Engineer: The target is a DUF5675 domain-containing protein from Vibrio algivorus: MPELPVYHLKRRYFGFGTFSDWYDVQGNLICNTVEQPWNNNEVGASCVKEGVYVISPFDSPSHGDVYILSAPQLGVTKTPEEGGTRSLCEIHVANTPSELKGCIAPGESFGVVNNQWAVVSSQKAFDKLKELLDNKPAILVIGKA

The starting design is a 90-residue minibinder: MREVYRALERYLREKGDERRLRALERYRDYVERISEDPELQAILFQLLRVLGISREEVIRAAREGKFEERVAEAVIDALANLEEVRKALQ

In silico complex, binder last:
């Protein structure tokens, strides 16, 4: 039986951002990530709800070839036309929480960028992540560390 | 899968858990499809495993007619995610 690969995003929540470790099922750390703080799932102002997501390749109008989150039962759809409370929640290159509007940015480590706690080397980390994902869908489980 | 669905529905009704009962009832028809399709069953049990629930745990809960909150939530979450995973596997 074919199965999607599974990854776990282990979040730590702060008022200034949400900072996570991305693991495979073997416990290997793949990268770090940053998101906005949790803000009651407010569109554009909050990271998305915890839960099980399918992530898929997506041609973002704003960010090119990225990955996009889908979990319709959590109100997260790929596009607004599909009717989710959240849509266009992507994994894409960025460094700081202030650059993100519900999206997830990978990095090779945590650091300080523009006086914010952030991820660093986001493009390098995202290139490696995309190579690992091999332009195919996967399951991403988002939860607390 | 029909047996798990019925046992969980009965349990939630007995507990008066209206929120989870309404969520579960959305999948009544889909459970019939799952029960007849081994591929859908495999996806369901992968999702349960992802949510930290073994096949044996679910079967035991159904047999005993008692579901821990985490098990009940996981069954509903797995049902809710199944179609999206199925589509992604196409």
């Amino acid at each position: 039986m074919p199965e999607l690969p599974v990854y776990h995003l282990k979040r730590r929540y702060f008022g200034f951002g949400t900072f996570s470790d991305w693991y495979d099922v073997q416990g290997n750390l793949i990268c770090n990530t940053v998101e906005q703080p949790w803000n009651n799932n407010e569109v554009g102002a909050s990271c998305v709800k915890e839960g099980v997501y399918v992530i898929s390749p997506f041609d973002s109008p704003s960010h090119g070839d990225v990955y996009i989150l889908s979990a319709p039962q959590l109100g997260v759809t790929k596009t607004p036309e599909e009717g989710g409370t959240r849509s266009l929640c992507e994994i894409h290159v960025a460094n700081t929480p202030s650059e993100l509007k519900g999206c997830i940015a990978p990095g090779e480590s945590f650091g300080v960028v523009n006086n914010q706690w952030a991820v660093v080397s986001s493009q390098k980390a995202f290139d490696k992540l995309k190579e690992l994902l091999d332009n195919k869908p996967a399951i991403l489980v988002i939860g607390k560390a | 899968m029909r047996e798990v669905y019925r046992a969980l529905e009965r349990y939630l009704r007995e507990k008066g858990d209206e929120r989870r009962l309404r969520a579960l009832e959305r999948y009544r028809d889909y459970v019939e499809r799952i029960s007849e399709d081994p591929e859908l069953q495999a996806i369901l049990f992968q999702l349960l495993r992802v949510l930290g629930i073994s096949r044996e745990e679910v079967i035991r809960a159904a047999r005993e007619g008692k579901f821990e909150e985490r098990v009940a939530e996981a069954v509903i979450d797995a049902l809710a995610n199944l179609e999206e995973v199925r589509k992604a596997l196409q």

Where do they meet?

Analyst: Every structure and outcome here is predicted by computation, and none is measured. The site spans the target's N-terminal segment, M1 to L4, a strand surface including V6, V52, V54 and I139, and the nearby S70, P72, Q73 and P137.

From binder helix 3, Q46 hydrogen bonds to the target's L4 backbone, R49 forms a salt bridge with E3, and V50 and L51 rest on V6 and V52. From helix 5, N81 hydrogen bonds to the target's Q73 and E84 to S70, while V85, A88 and L89 gather around L4.

Engineer: Taking that design as the reference, what do Q46S and N81V do?

Analyst: Computed binding goes down. S46 loses the hydrogen bond to the target's L4, probably being too short. V81 trades the target's V52 and Q73 for V54 and I139. The pose shifts, and the binder's R49 loses its salt bridge. Either mutation could be responsible.

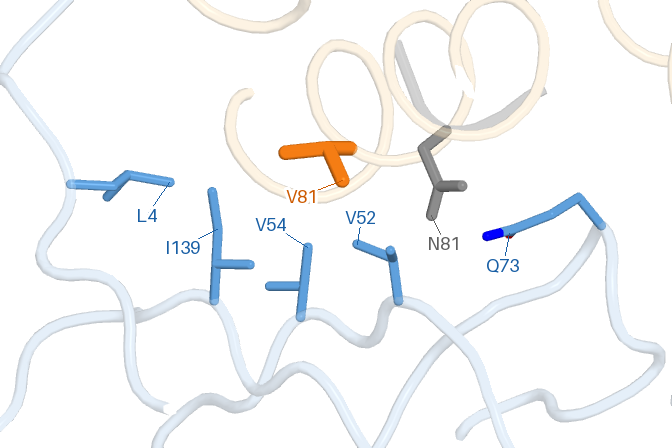
N81V near target L4, V52, V54, Q73 and I139, with the old side chain gray, the new one orange and target residues blue. The close-ups each come from a single predicted structure, whose polar contacts are dashed; the text follows the consensus of the predictions, so the two can differ.

Engineer: What about Q46T alone?

Analyst: It underperforms badly in silico. Glutamine lies against the target's E3 and reaches the L4 backbone, whereas the threonine mutant has no reliable placement. Threonine is polar too, so I infer that reach and hydrogen bond geometry matter.

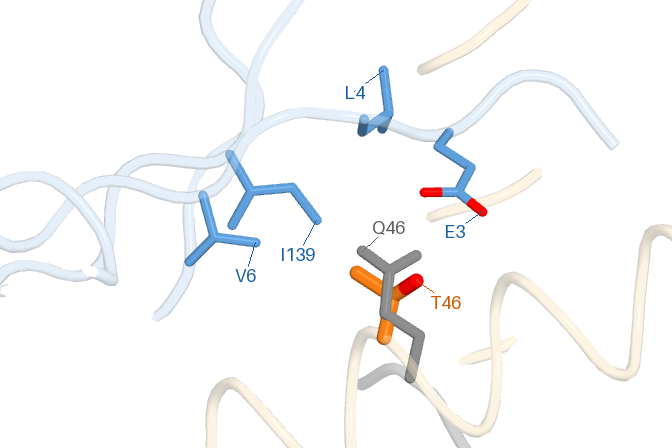
Q46T with target E3, L4, V6 and I139.

Engineer: And L47K with E84M?

Analyst: The modelled interface deteriorates sharply, leaving no trustworthy pose. L47 only grazes the target's V52 and I139, but lysine would bring charge to that nonpolar surface. Methionine cannot reproduce E84's hydrogen bond to target S70. Both are plausible costs.

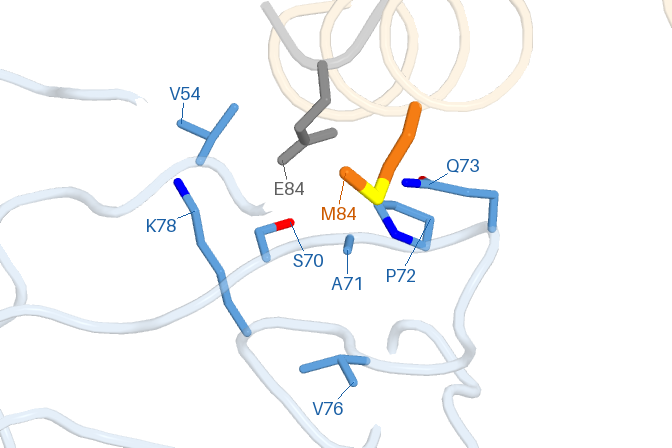
E84M laid onto the earlier design's pose, with target V54, S70, A71, P72, Q73, V76 and K78.

Engineer: How does L89E, near the end of helix 5, fare?

Analyst: It is predicted to bind more tightly and becomes the reference. Leucine lies on the target's P2, E3 and L4, while glutamate sits against P137. Elsewhere, binder E39 moves from M1 to P2, L47 gains I139 and V50 gains V52, though N81 and V85 lose some packing. No salt bridge appears for E89, so the benefit may come from this resettling.

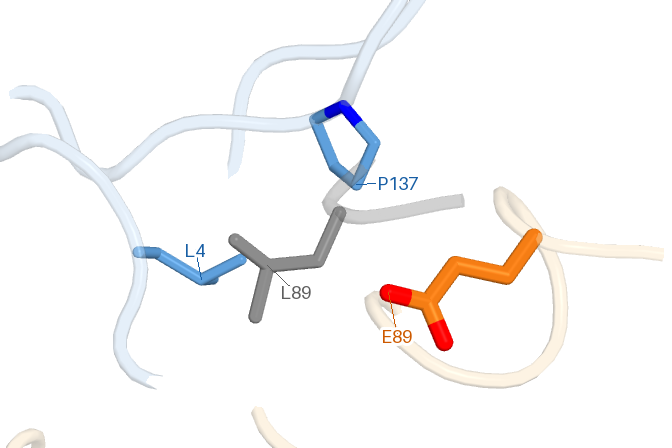
L89E with target L4 and P137, the old binder laid onto the new pose.

Engineer: What happens with Q46Y on that background?

Analyst: Computed binding drops steeply, and the complex becomes uncertain. The reference's Q46 fits against the target's E3 and I139 while bonding to the L4 backbone. A bulky ring probably cannot fit there and present an equivalent polar group.

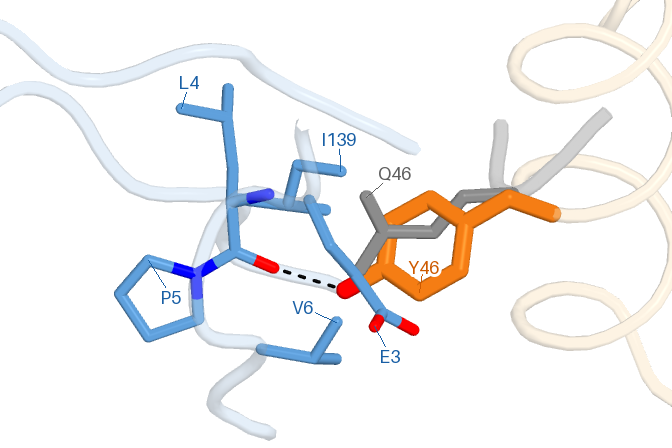
Q46Y with target E3, L4, P5, V6 and I139.

Engineer: Suppose two side chains get shorter, with V50A and E84D?

Analyst: That mutant is far inferior by the score and has no dependable pose. Alanine would cover less of the target's V6 and V52. Aspartate keeps E84's charge but may not reach target S70 or pack as well against V54 and P72. Their effects cannot be separated.

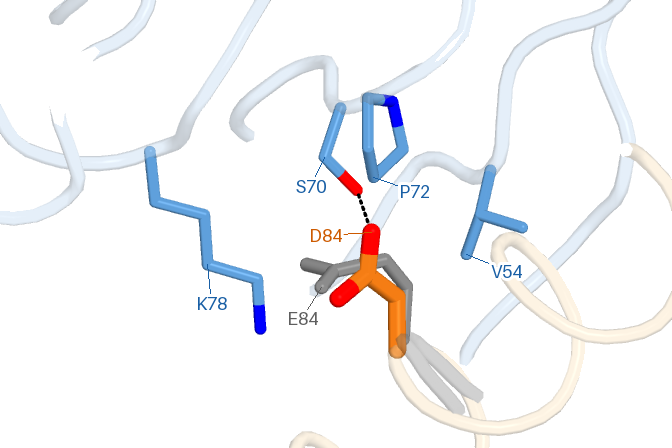
E84D with target V54, S70, P72 and K78.

Engineer: What do Q46I and E84L give?

Analyst: The pair is predicted to bind much more weakly, with no convincing placement. Both glutamine and glutamate pack against the target while hydrogen bonding to it, at L4 and S70 respectively. Hydrophobic replacements could supply packing, but neither bond.

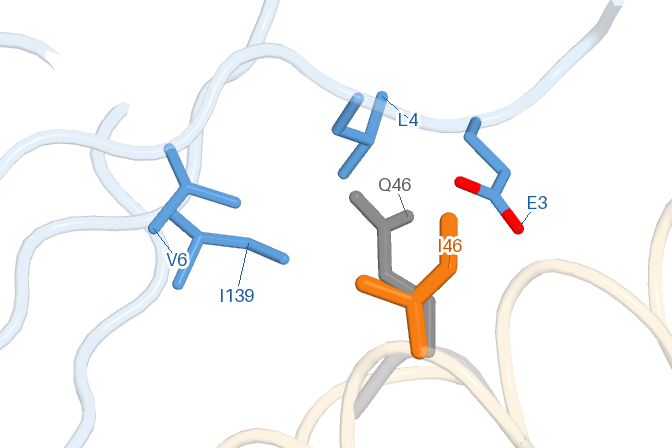
Q46I laid onto the earlier design's pose, with target E3, L4, V6 and I139.

Engineer: How about N81D and A88V, both in helix 5?

Analyst: The modelled interface deteriorates greatly, and the pose is unresolved. In the reference, N81 hydrogen bonds to the target's V52 backbone and touches V54. Aspartate would put a charge on that largely nonpolar patch. Valine might crowd target P137, where A88 rests, and it suits helices less than alanine does.

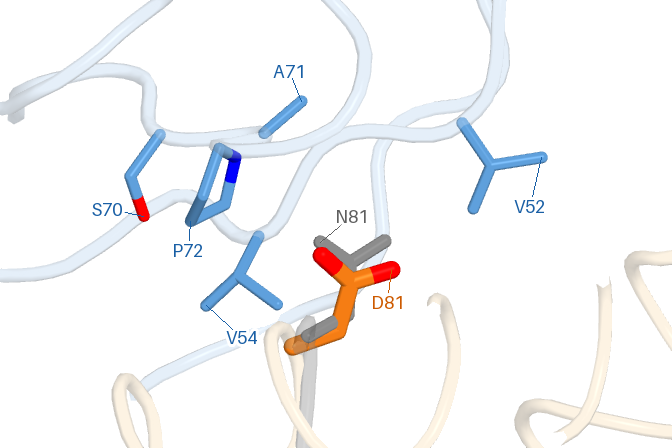
N81D with target V52, V54, S70, A71 and P72.

Engineer: And R49V together with A88K?

Analyst: This mutant underperforms heavily in silico, without a credible pose. Valine cannot keep R49's salt bridge to the target's E3. Lysine replaces a small contact on target P137 with a long cation that could be repelled by target K78. Either might explain the loss.

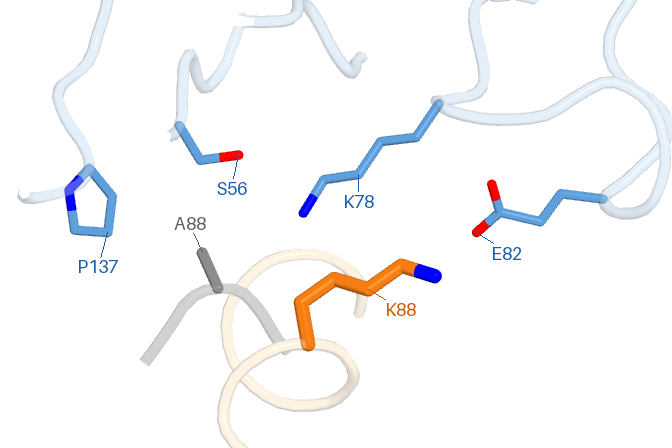
A88K with target S56, K78, E82 and P137.

Engineer: What comes of E39Y with E84G?

Analyst: Computed binding falls a long way. E39 rests on the target's P2, whereas tyrosine only brushes P2 and L4. G84 gives up the S70 hydrogen bond and hardly meets the target, and binder E89 loses P137. Glycine may also loosen helix 5, though tyrosine could share the blame.

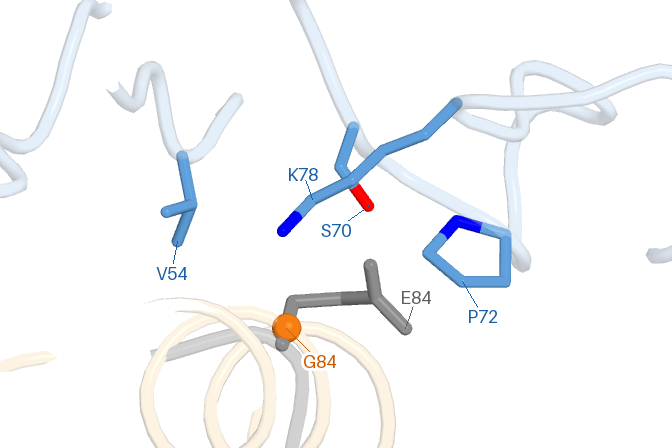
E84G with target V54, S70, P72 and K78.

Engineer: What about Q46V plus I76L?

Analyst: By the score it is much inferior, and no pose is reliable. Valine cannot make Q46's bond to the target's L4 backbone, which fits the other substitutions there. Leucine may also disturb the contact between binder I76 and target Q73.

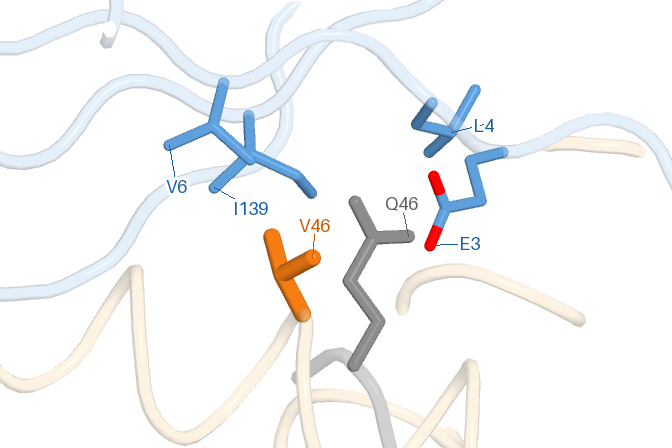
Q46V with target E3, L4, V6 and I139.

Engineer: Does E69D, in helix 5, change anything?

Analyst: Computed binding stays about level, so the reference stands. Neither side chain keeps up a contact with the target, and the charge is conserved, which probably explains the tolerance.

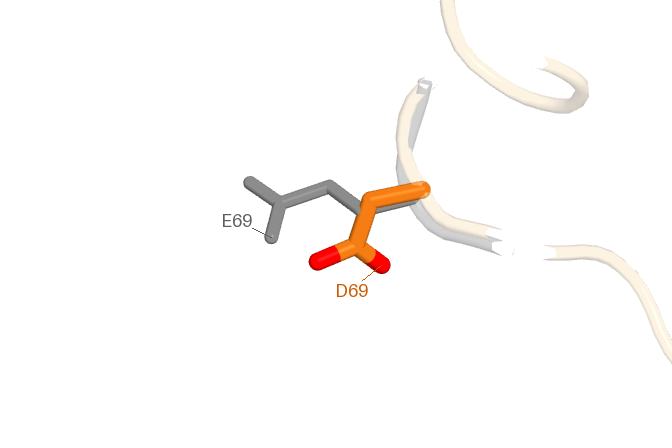
E69D, with no target residue close enough to draw.

Engineer: How do A88D and E89Q compare with the reference?

Analyst: They are predicted to bind more weakly. D88 gains a hydrogen bond to the target's S56 and a salt bridge with K78, but neither binder position now rests on P137, and Q89 has no lasting contact. Perhaps exposed polar pairs, which compete with water, cannot repay the lost packing.

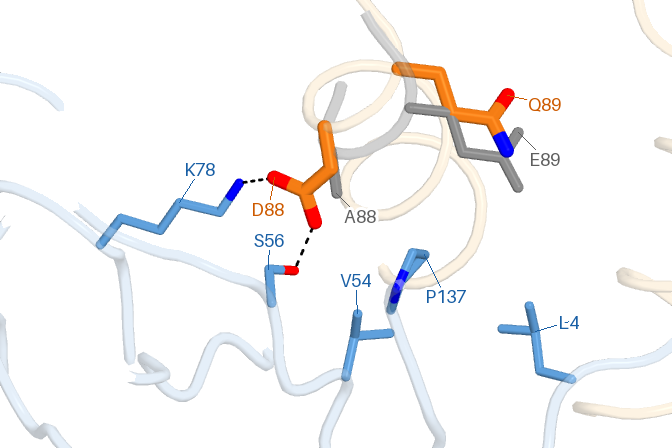
A88D and E89Q with target L4, V54, S56, K78 and P137.

Engineer: What is the effect of Y30F in helix 2 and D77S in helix 5?

Analyst: The mutant outperforms the reference in silico and replaces it, so both mutations join L89E. Position 30 has no sustained target contact either way, and S77 touches target Q73 just as aspartate does. The contacts do not explain the gain. Less charge near the interface or better packing within the binder are only possibilities.

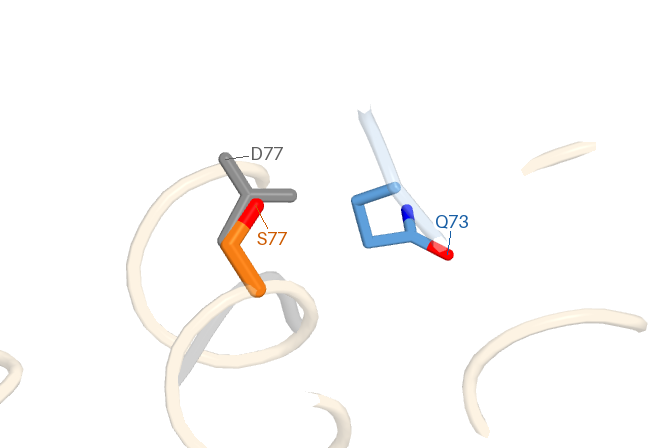
D77S with target Q73.

Engineer: And V75I, also in helix 5?

Analyst: The modelled interface is essentially unchanged, and the mutation is not kept. Neither residue engages the target consistently, and the binder seems to accommodate the extra carbon.

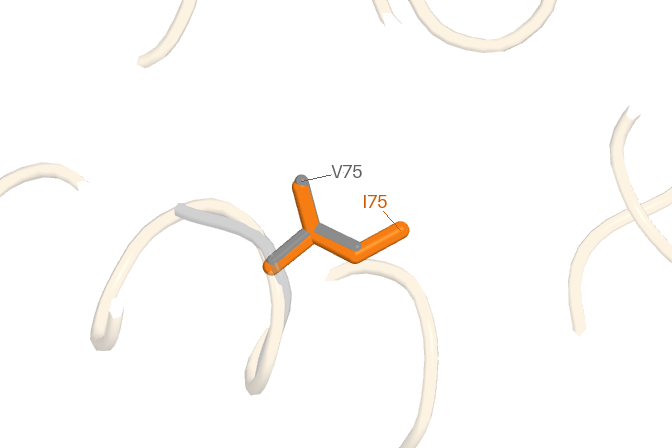
V75I, with no target residue near enough to show.

Engineer: What about E39L and L51N, both in helix 3?

Analyst: Predicted binding is far weaker. In this reference, E39 packs against the target's M1 and hydrogen bonds to its backbone, while leucine merely skims P2. N51 still meets target V52, but offers a polar amide to a hydrophobic side chain. Either change could be costly.

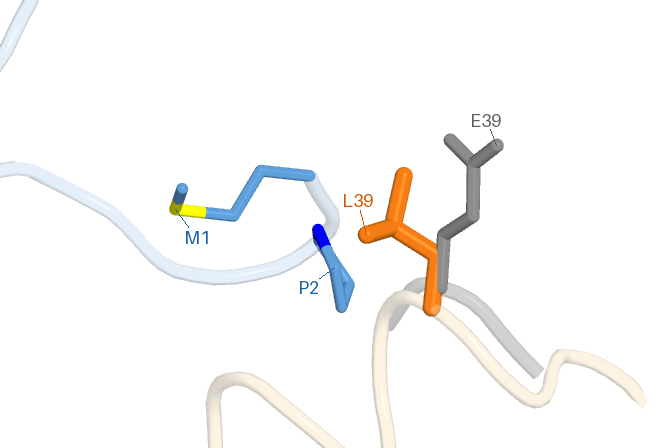
E39L with target M1 and P2.

Engineer: How does the design respond to N81L and E83D?

Analyst: The modelled interface improves, making this the reference. L81 gives up asparagine's hydrogen bond to the target's V52 backbone and spreads over V52, Y53, V54, A71 and Q73, while binder I76 loses Q73. Position 83 has no persistent target contact before or after. Leucine filling a largely nonpolar patch is the likelier cause, though no mutant isolates it.

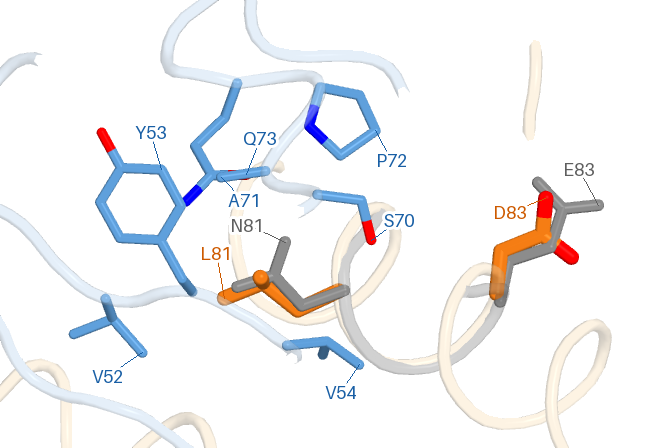
N81L and E83D with target V52, Y53, V54, S70, A71, P72 and Q73.

Engineer: Which design comes out best overall?

Analyst: That one, carrying Y30F, D77S, N81L, E83D and L89E. It is far superior to the start by the score, and its predicted interface is confident.

Its sequence is: MREVYRALERYLREKGDERRLRALERYRDFVERISEDPELQAILFQLLRVLGISREEVIRAAREGKFEERVAEAVISALALLDEVRKAEQ

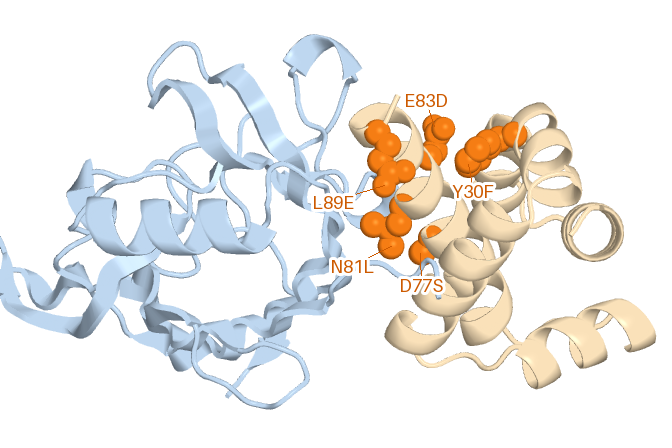
The whole final complex, with the target pale blue, the binder pale orange and side chains that differ from the start as orange spheres.

Engineer: So what does this target want from a binder?

Analyst: The predictions favor two helices that combine hydrophobic packing with well-placed hydrogen bonds. The clearest preference is glutamine at binder position 46, bonding to the target's L4 backbone. Threonine and tyrosine each do much worse alone. Glutamate at 84, bonding to target S70, also looks important even beside the target's negative E82, although all its replacements come with a second mutation.

Between these anchors, the predictions favor nonpolar binder residues: L47 on the target's I139, V50 and L51 on V52, L81 across V52 to V54, and V85 on L4 and V54. At the edges, they favor binder E39, A42 and I43 against target P2, S77 against Q73, and a small A88 with E89 against P137.

They argue against removing or shortening the two anchors and, less firmly because the mutations are paired, against putting charged or polar groups on the hydrophobic patch or trading the P137 contacts for a peripheral salt bridge.